# Side-chain changes in a minibinder against an endopeptidase

The target is an endopeptidase, possibly a single domain of it: MTREQLQQRHAEDVKQVMSTEIGRRFIWGLLTQAGVFQTTFRTDTNTTMFLEGNRNAGLALFNDVFGSCPDLYLKMAAEAEKDREANHGNTTPESDPE

The starting design is an 81-residue minibinder: GLIKAVERLAKSLKKPKERSIARKLRRIAKRLRKLLPNITKEQAEEFALAFRSAVLEAHKLRDDGLFKRIAEAFMLFKKTV

Co-folded model of the target and the binder:
């Protein structure tokens, strides 16, 4: 397989995962856990190599998603926003971080 | 090619709220001019992070069109390097 063929297959695999709501929720959770969306001013409570390694893996996943299927990324982000708004509109025992 | 596409995208961003994104894209183009075609794996990762920074900012602006244009430039970057 050529490099171009491998890149195309990878892009199609990413699109397949992103094609379902469950897939988008799963990927969003991974990106959120990896800290991909945090700013540079986040309080640094942990500077270990594990956090940096997890962020690097999350950044690679982010680049795969937006580089392969930007429309599905936007759909995923919109779905996550709706989920956050629904949770904020109703106080639940687990809505607050401990 | 790639460099011209990134430069044209940056030049098209005239609104004050787009200024930071335009600057990021110009920096990407300037570095591409210096480094292409000889980009190391580490440099390619640095470019990917720079594109990510620009596209996240476009998302903050709720500008889906700009988001997609930056994503297209990144797809072209991946095909080029």
């Amino acid at each position: 397989m050529t490099r171009e063929q491998l890149q195309q297959r990878h892009a199609e695999d990413v699109k397949q995962v992103m094609s379902t709501e469950i897939g988008r929720r799963f990927i969003w959770g991974l990106l959120t856990q990896a800290g991909v969306f945090q700013t540079t001013f986040r309080t640094d409570t942990n500077t270990t190599m594990f956090l940096e390694g997890n962020r690097n893996a999350g950044l690679a996943l982010f680049n795969d998603v937006f580089g392969s299927c930007p429309d599905l990324y936007l759909k995923m982000a919109a779905e996550a926003e709706k989920d956050r708004e629904a949770n904020h509109g109703n106080t639940t025992p687990e809505s607050d971080p401990e | 090619g790639l460099i011209k596409a990134v430069e044209r995208l940056a030049k098209s961003l005239k609104k004050p709220k787009e200024r930071s994104i335009a600057r990021k894209l110009r920096r990407i183009a300037k570095r591409l001019r210096k480094l292409l075609p000889n980009i190391t794996k580490e440099q390619a990762e640095e470019f990917a992070l720079a594109f990510r920074s620009a596209v996240l900012e476009a998302h903050k602006l709720r500008d889906d069109g700009l988001f997609k244009r930056i994503a297209e430039a990144f797809m072209l970057f991946k095909k080029t390097v």

The site is mostly helical. It offers the target's hydrophobic and aromatic residues F62, F66, P70, Y73 and L74, with F37 on a loop and the charged R55, D71 and E81 nearby. The binder meets it with helix 3, helix 4 and the loop between them.

All structures and binding outcomes here are computed predictions, not experimental measurements. Each candidate is made from, and compared with, the best design so far, called the working design. Residues belong to the binder unless identified as the target's.

## Candidate 1: H59→Y

H59, on helix 3, only grazes target L74 and A77. Tyrosine here is predicted to be harmful. The candidate has no reliable pose, possibly because the larger ring lacks room.

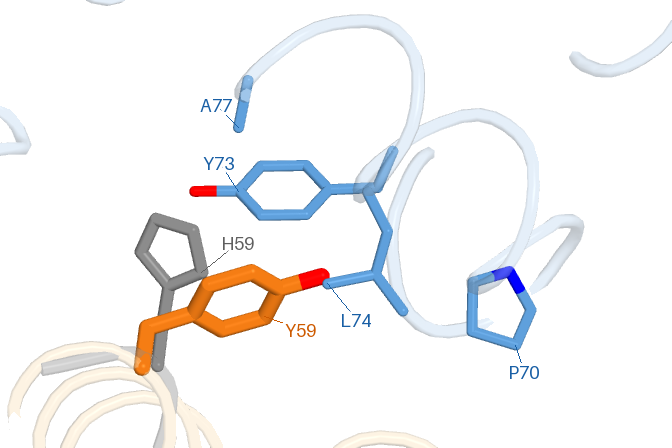
H59→Y overlaid on the earlier pose near target P70, Y73, L74 and A77, with the old side chain gray, the new one orange and target residues blue. Dashes in these pictures mark polar contacts in a single prediction; the description keeps to bonds found in a majority of the models.

## Candidate 2: H59→W

The same lightly engaged histidine becomes tryptophan. Predicted binding is weaker, and the binder's placement is again uncertain. Both results suggest that this position disfavors larger aromatics, and H59 stays.

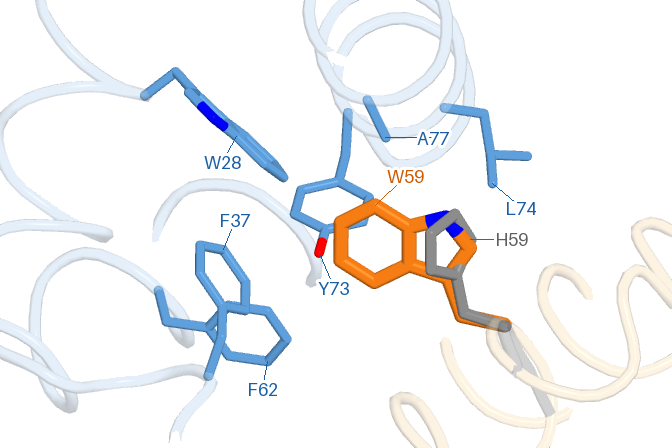
H59→W overlaid on the earlier pose, among target W28, F37, F62 and Y73.

## Candidate 3: R52→G

R52, on helix 3, lies against target L59 and F62 and hydrogen-bonds to the backbone of target V36, close to the positive charge of target R55. With glycine, predicted binding is much stronger.

G52 only brushes target F62, N63 and F66, but the binder shifts. A48 gains a backbone hydrogen bond to target N63, while H59 meets target F37 and hydrogen-bonds to target Y73. Removing arginine plausibly relieves both repulsion and crowding, letting the helix settle. This becomes the working design.

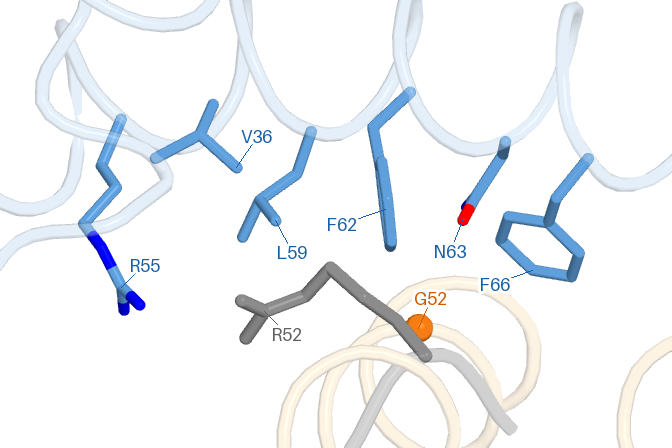
R52→G with target V36, R55, L59, F62, N63 and F66.

## Candidate 4: K60→M

K60, on helix 3, makes marginal contact with target F37 and T39. Methionine is predicted to be harmless, with no clear gain. It rests against target F37, but this contact apparently adds little, and K60 is retained.

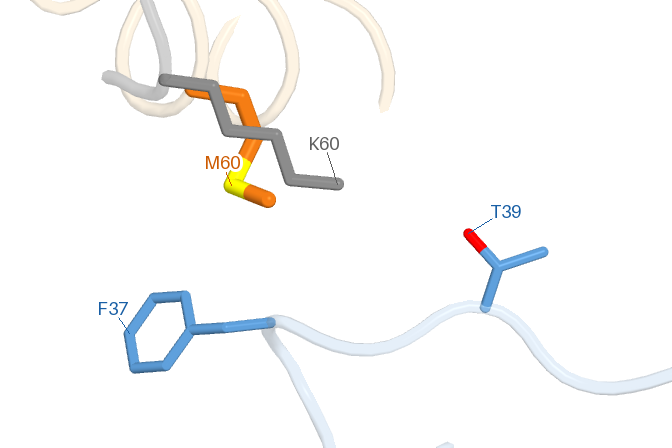
K60→M beside target F37 and T39.

## Candidate 5: L56→M and H59→W

On helix 3, L56 contacts target F37 and F62, while H59 now sits against target W28, F37 and Y73. The predicted effect of changing both is strongly negative, and no dependable pose emerges. Losing histidine's hydrogen bond to target Y73 may contribute, but the two effects cannot be separated.

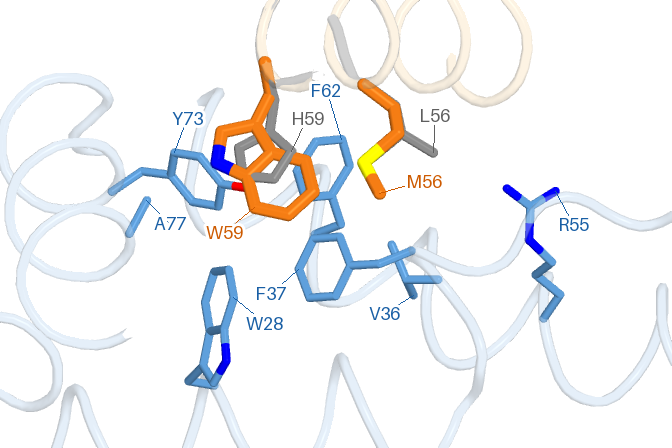
L56→M and H59→W overlaid on the earlier pose, near target W28, F37, F62 and Y73.

## Candidate 6: L56→I

L56, against target F37 and F62, is exchanged for its isomer. The change is predicted to be very harmful, leaving the pose unresolved. Isoleucine branches nearer the backbone, so these target rings probably select for shape as well as hydrophobicity.

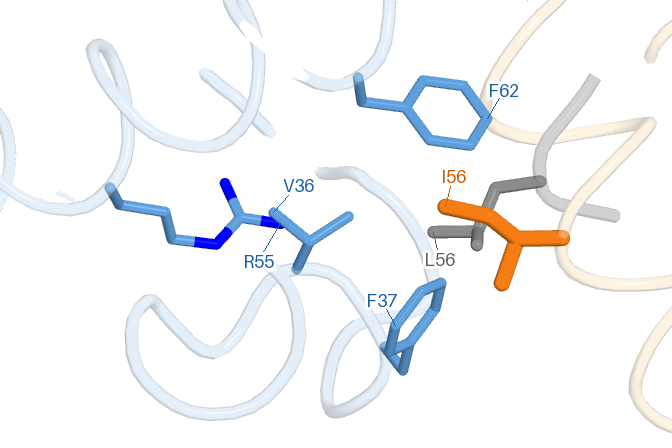
L56→I with target V36, F37, R55 and F62.

## Candidate 7: G52→L

G52, which skims target F62, N63 and F66, receives a hydrophobic side chain. Predicted binding is much weaker, with no trustworthy placement. Because leucine is uncharged, this suggests that glycine's advantage over arginine comes at least partly from its size.

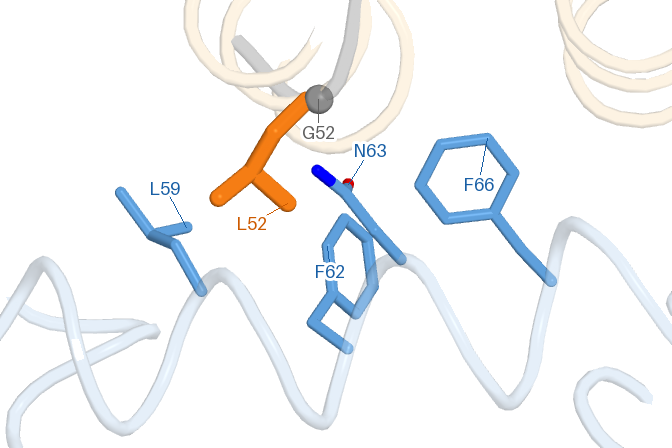
G52→L overlaid on the earlier pose, facing target L59, F62, N63 and F66.

## Candidate 8: F74→T

F74, on helix 4, covers target F66 and G67. Threonine has a strongly negative predicted effect and yields no reliable pose. A glycine leaves the target's helix backbone exposed, and a broad ring probably covers that surface better than a short polar group.

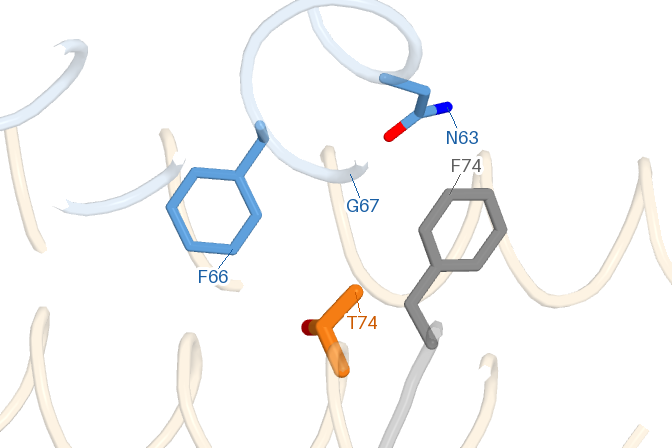
F74→T near target N63, F66 and G67.

## Candidate 9: K78→H

K78, on helix 4, hydrogen-bonds to the backbone of target G67. Histidine is predicted to be very harmful, and the complex cannot be modelled with confidence. The shorter, stiffer side chain may fail to reach the backbone carbonyl.

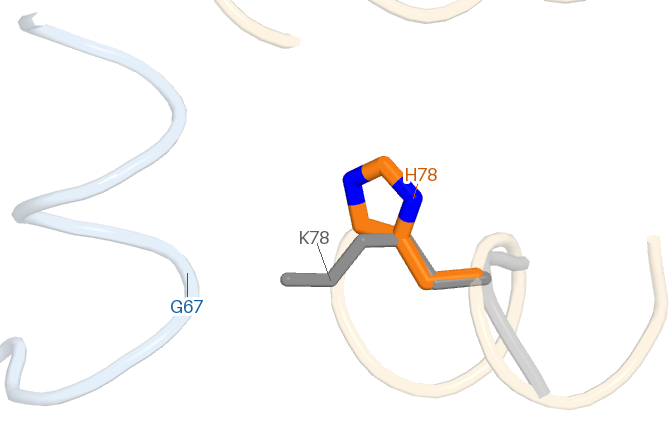
K78→H overlaid on the earlier pose beside target G67.

## Candidate 10: V55→Y and H59→L

V55, on helix 3, contacts target F62 and F66, and H59 engages target W28, F37 and Y73. After both changes, predicted binding is far weaker and the pose is uncertain. Tyrosine may crowd the target's phenylalanines, and leucine cannot supply histidine's hydrogen bond. Either could be responsible.

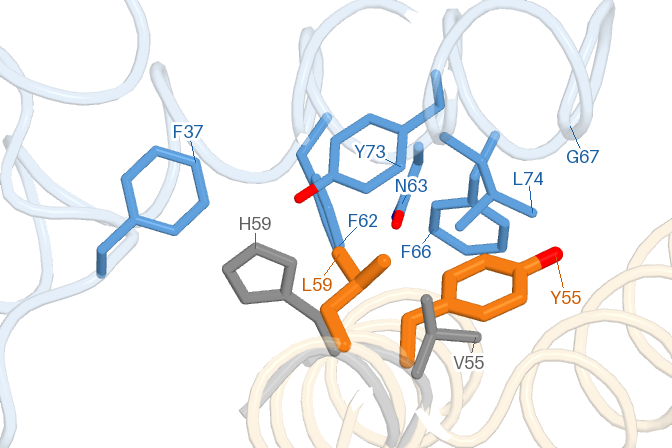
V55→Y and H59→L overlaid on the earlier pose, with target F37, F62, F66 and Y73.

## Candidate 11: R62→G and A71→V

R62, in the loop, forms a salt bridge with target E81 near the like-charged target R84. A71, on helix 4, touches target P70. Together the changes are predicted to be very harmful, giving no settled pose. A lost salt bridge, a looser loop and crowding by valine are all possible causes.

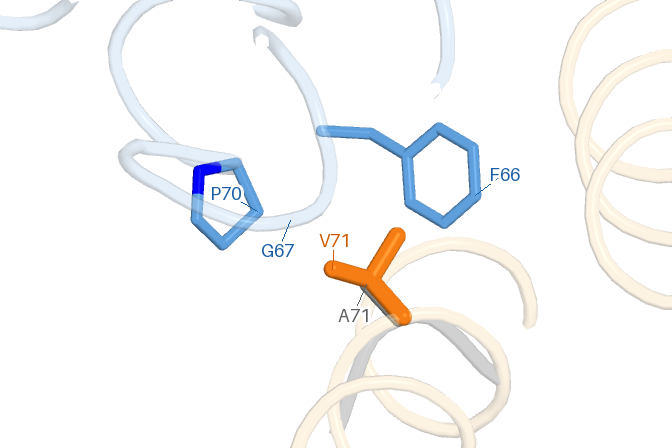
A71→V overlaid on the earlier pose, near target F66, G67 and P70.

## Candidate 12: L49→I and L56→F

L49, on helix 3, grazes target L59 and N63, while L56 lies against target F37 and F62. The predicted effect is strongly negative, with no dependable contacts to inspect. This fits a need for leucine's shape at position 56, although L49→I may also matter.

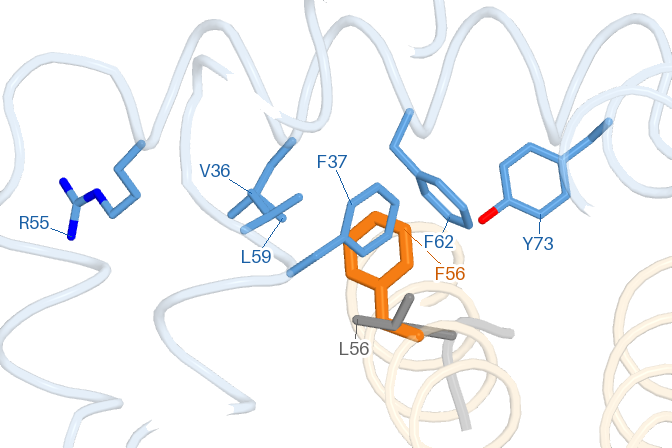
L56→F among target F37, R55, L59, F62 and Y73.

## Candidate 13: K78→R

This change keeps the positive charge of K78, the partner of target G67's backbone. Predicted binding is weaker. Arginine makes no consistent contact with the target, suggesting that hydrogen-bond geometry matters more here than charge.

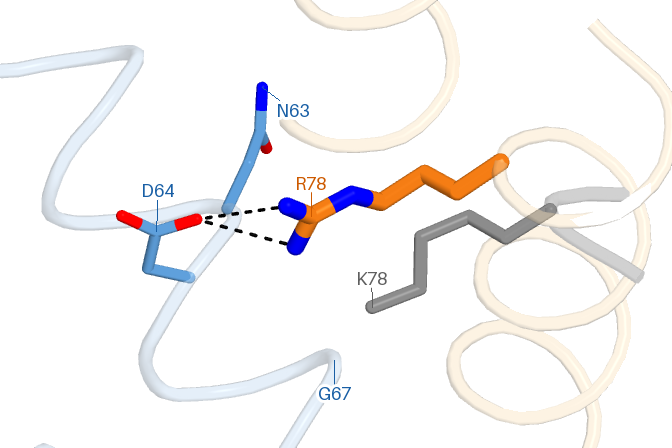
K78→R with target N63, D64 and G67.

## Candidate 14: K68→N and F74→T

On helix 4, K68 forms a salt bridge with target D71 and touches target L74, while F74 covers target F66 and G67. The pair is predicted to be very harmful and leaves the pose in doubt. F74→T does this alone, so little can be inferred about K68→N.

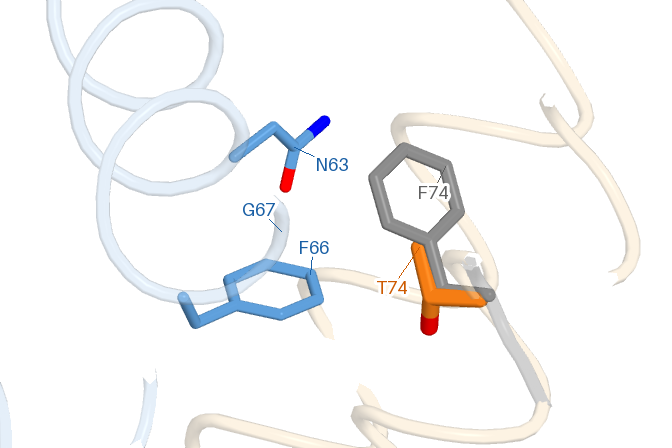
F74→T overlaid on the earlier pose, against target N63, F66 and G67.

## Candidate 15: F67→V

F67, on helix 4, contacts target F66, P70, Y73 and L74. Valine is predicted to be helpful.

V67 scarcely reaches target Y73 and L74, and the binder repositions. K41, on helix 3, gains a salt bridge with target E4, and L49 settles against target N63. In exchange, A48 loses its hydrogen bond, R62 loses its salt bridge, and D64 leaves target L74 and approaches the like-charged target E81. The smaller side chain may permit a better overall fit, though these mixed contacts do not clearly explain the gain. V67 joins G52 in the working design.

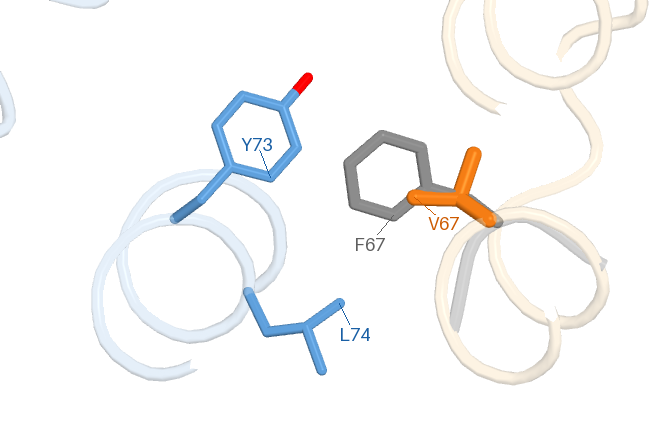
F67→V near target Y73 and L74, with the old binder overlaid on the new pose.

## Candidate 16: K78→Q

K78 now touches target P70 as well as bonding to the backbone of target G67. The predicted effect of glutamine is neutral. Q78 preserves both contacts, and K60 gains one with target T39. A flexible, uncharged hydrogen-bond donor apparently suffices, but the working design keeps lysine.

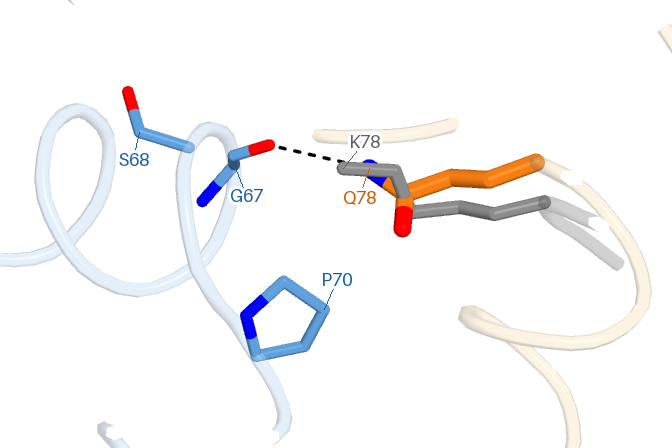
K78→Q beside target G67, S68 and P70.

## Candidate 17: D64→M and A71→T

D64, on helix 4, forms a salt bridge with target R84 but lies against the negative target E81. A71 now touches target F66 and L74. With both replaced, predicted binding is stronger.

M64 rests on target A77 and E81, and T71 adds target P70 to alanine's contacts. Relief of repulsion and fuller packing may outweigh the lost salt bridge, but neither change can be credited alone. Both are carried forward.

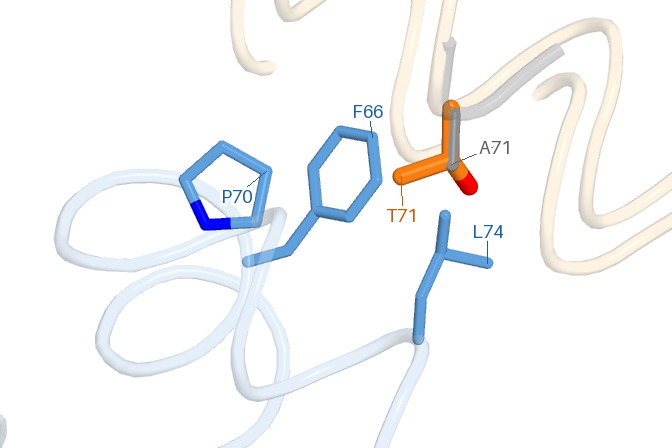
A71→T with target F66, P70 and L74.

## Candidate 18: K78→A

K78, which engages target G67 and P70, is shortened to alanine. The predicted effect is negative. A78 has no persistent target contact, presumably because a methyl group offers neither reach nor a hydrogen-bond donor. Lysine stays.

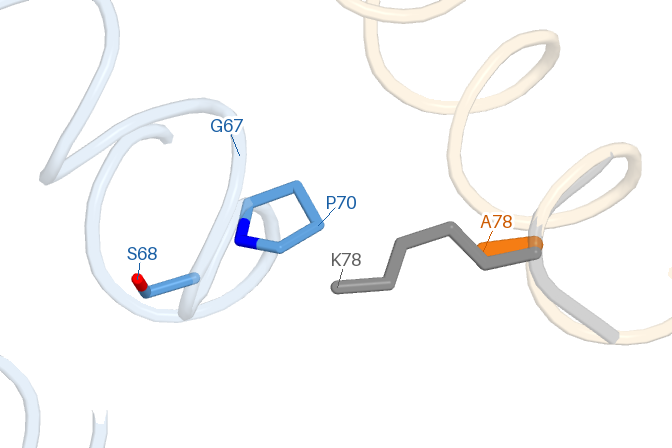
K78→A near target G67, S68 and P70.

## The final design: R52→G, D64→M, F67→V and A71→T

Candidate 17 is the best overall, with a confidently modelled interface and much stronger predicted binding than the starting design.

Its sequence is: GLIKAVERLAKSLKKPKERSIARKLRRIAKRLRKLLPNITKEQAEEFALAFGSAVLEAHKLRDMGLVKRITEAFMLFKKTV

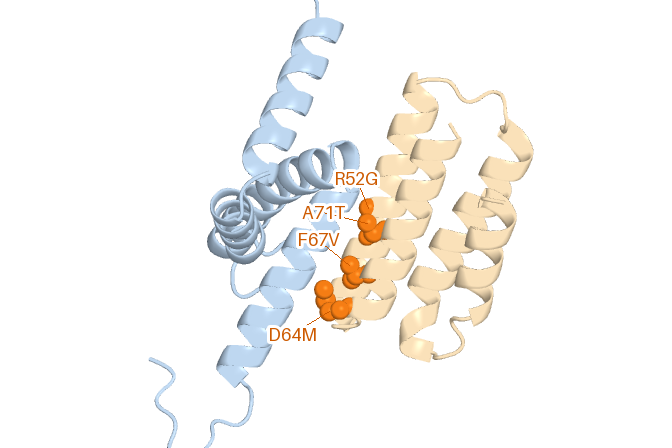
The final complex, with the target pale blue, the binder pale orange and side chains that differ from the start as orange spheres.

## What the predictions favor

On helix 3, the predictions favor a close fit to the target's aromatic residues. F51, V55 and L56 together cover target F37, F62 and F66, and leucine is preferred to its isomer at 56. H59 combines ring packing with a hydrogen bond to target Y73, and K41 pairs with target E4. Glycine at 52 appears to let this helix seat.

On helix 4, they favor the smaller valine at 67, a broad ring at 74 over target F66 and G67, and a flexible donor, lysine or glutamine, at 78. M64 and T71 are favored as a pair, while K68 and M75 add packing against target L74 and P70, respectively.

The predictions argue against bulk at 52 or 67, larger aromatics at 59, a small polar residue at 74, and side chains at 78 that miss the target's backbone. Here a residue with many contacts can still be worth shrinking if the rest of the binder then fits better.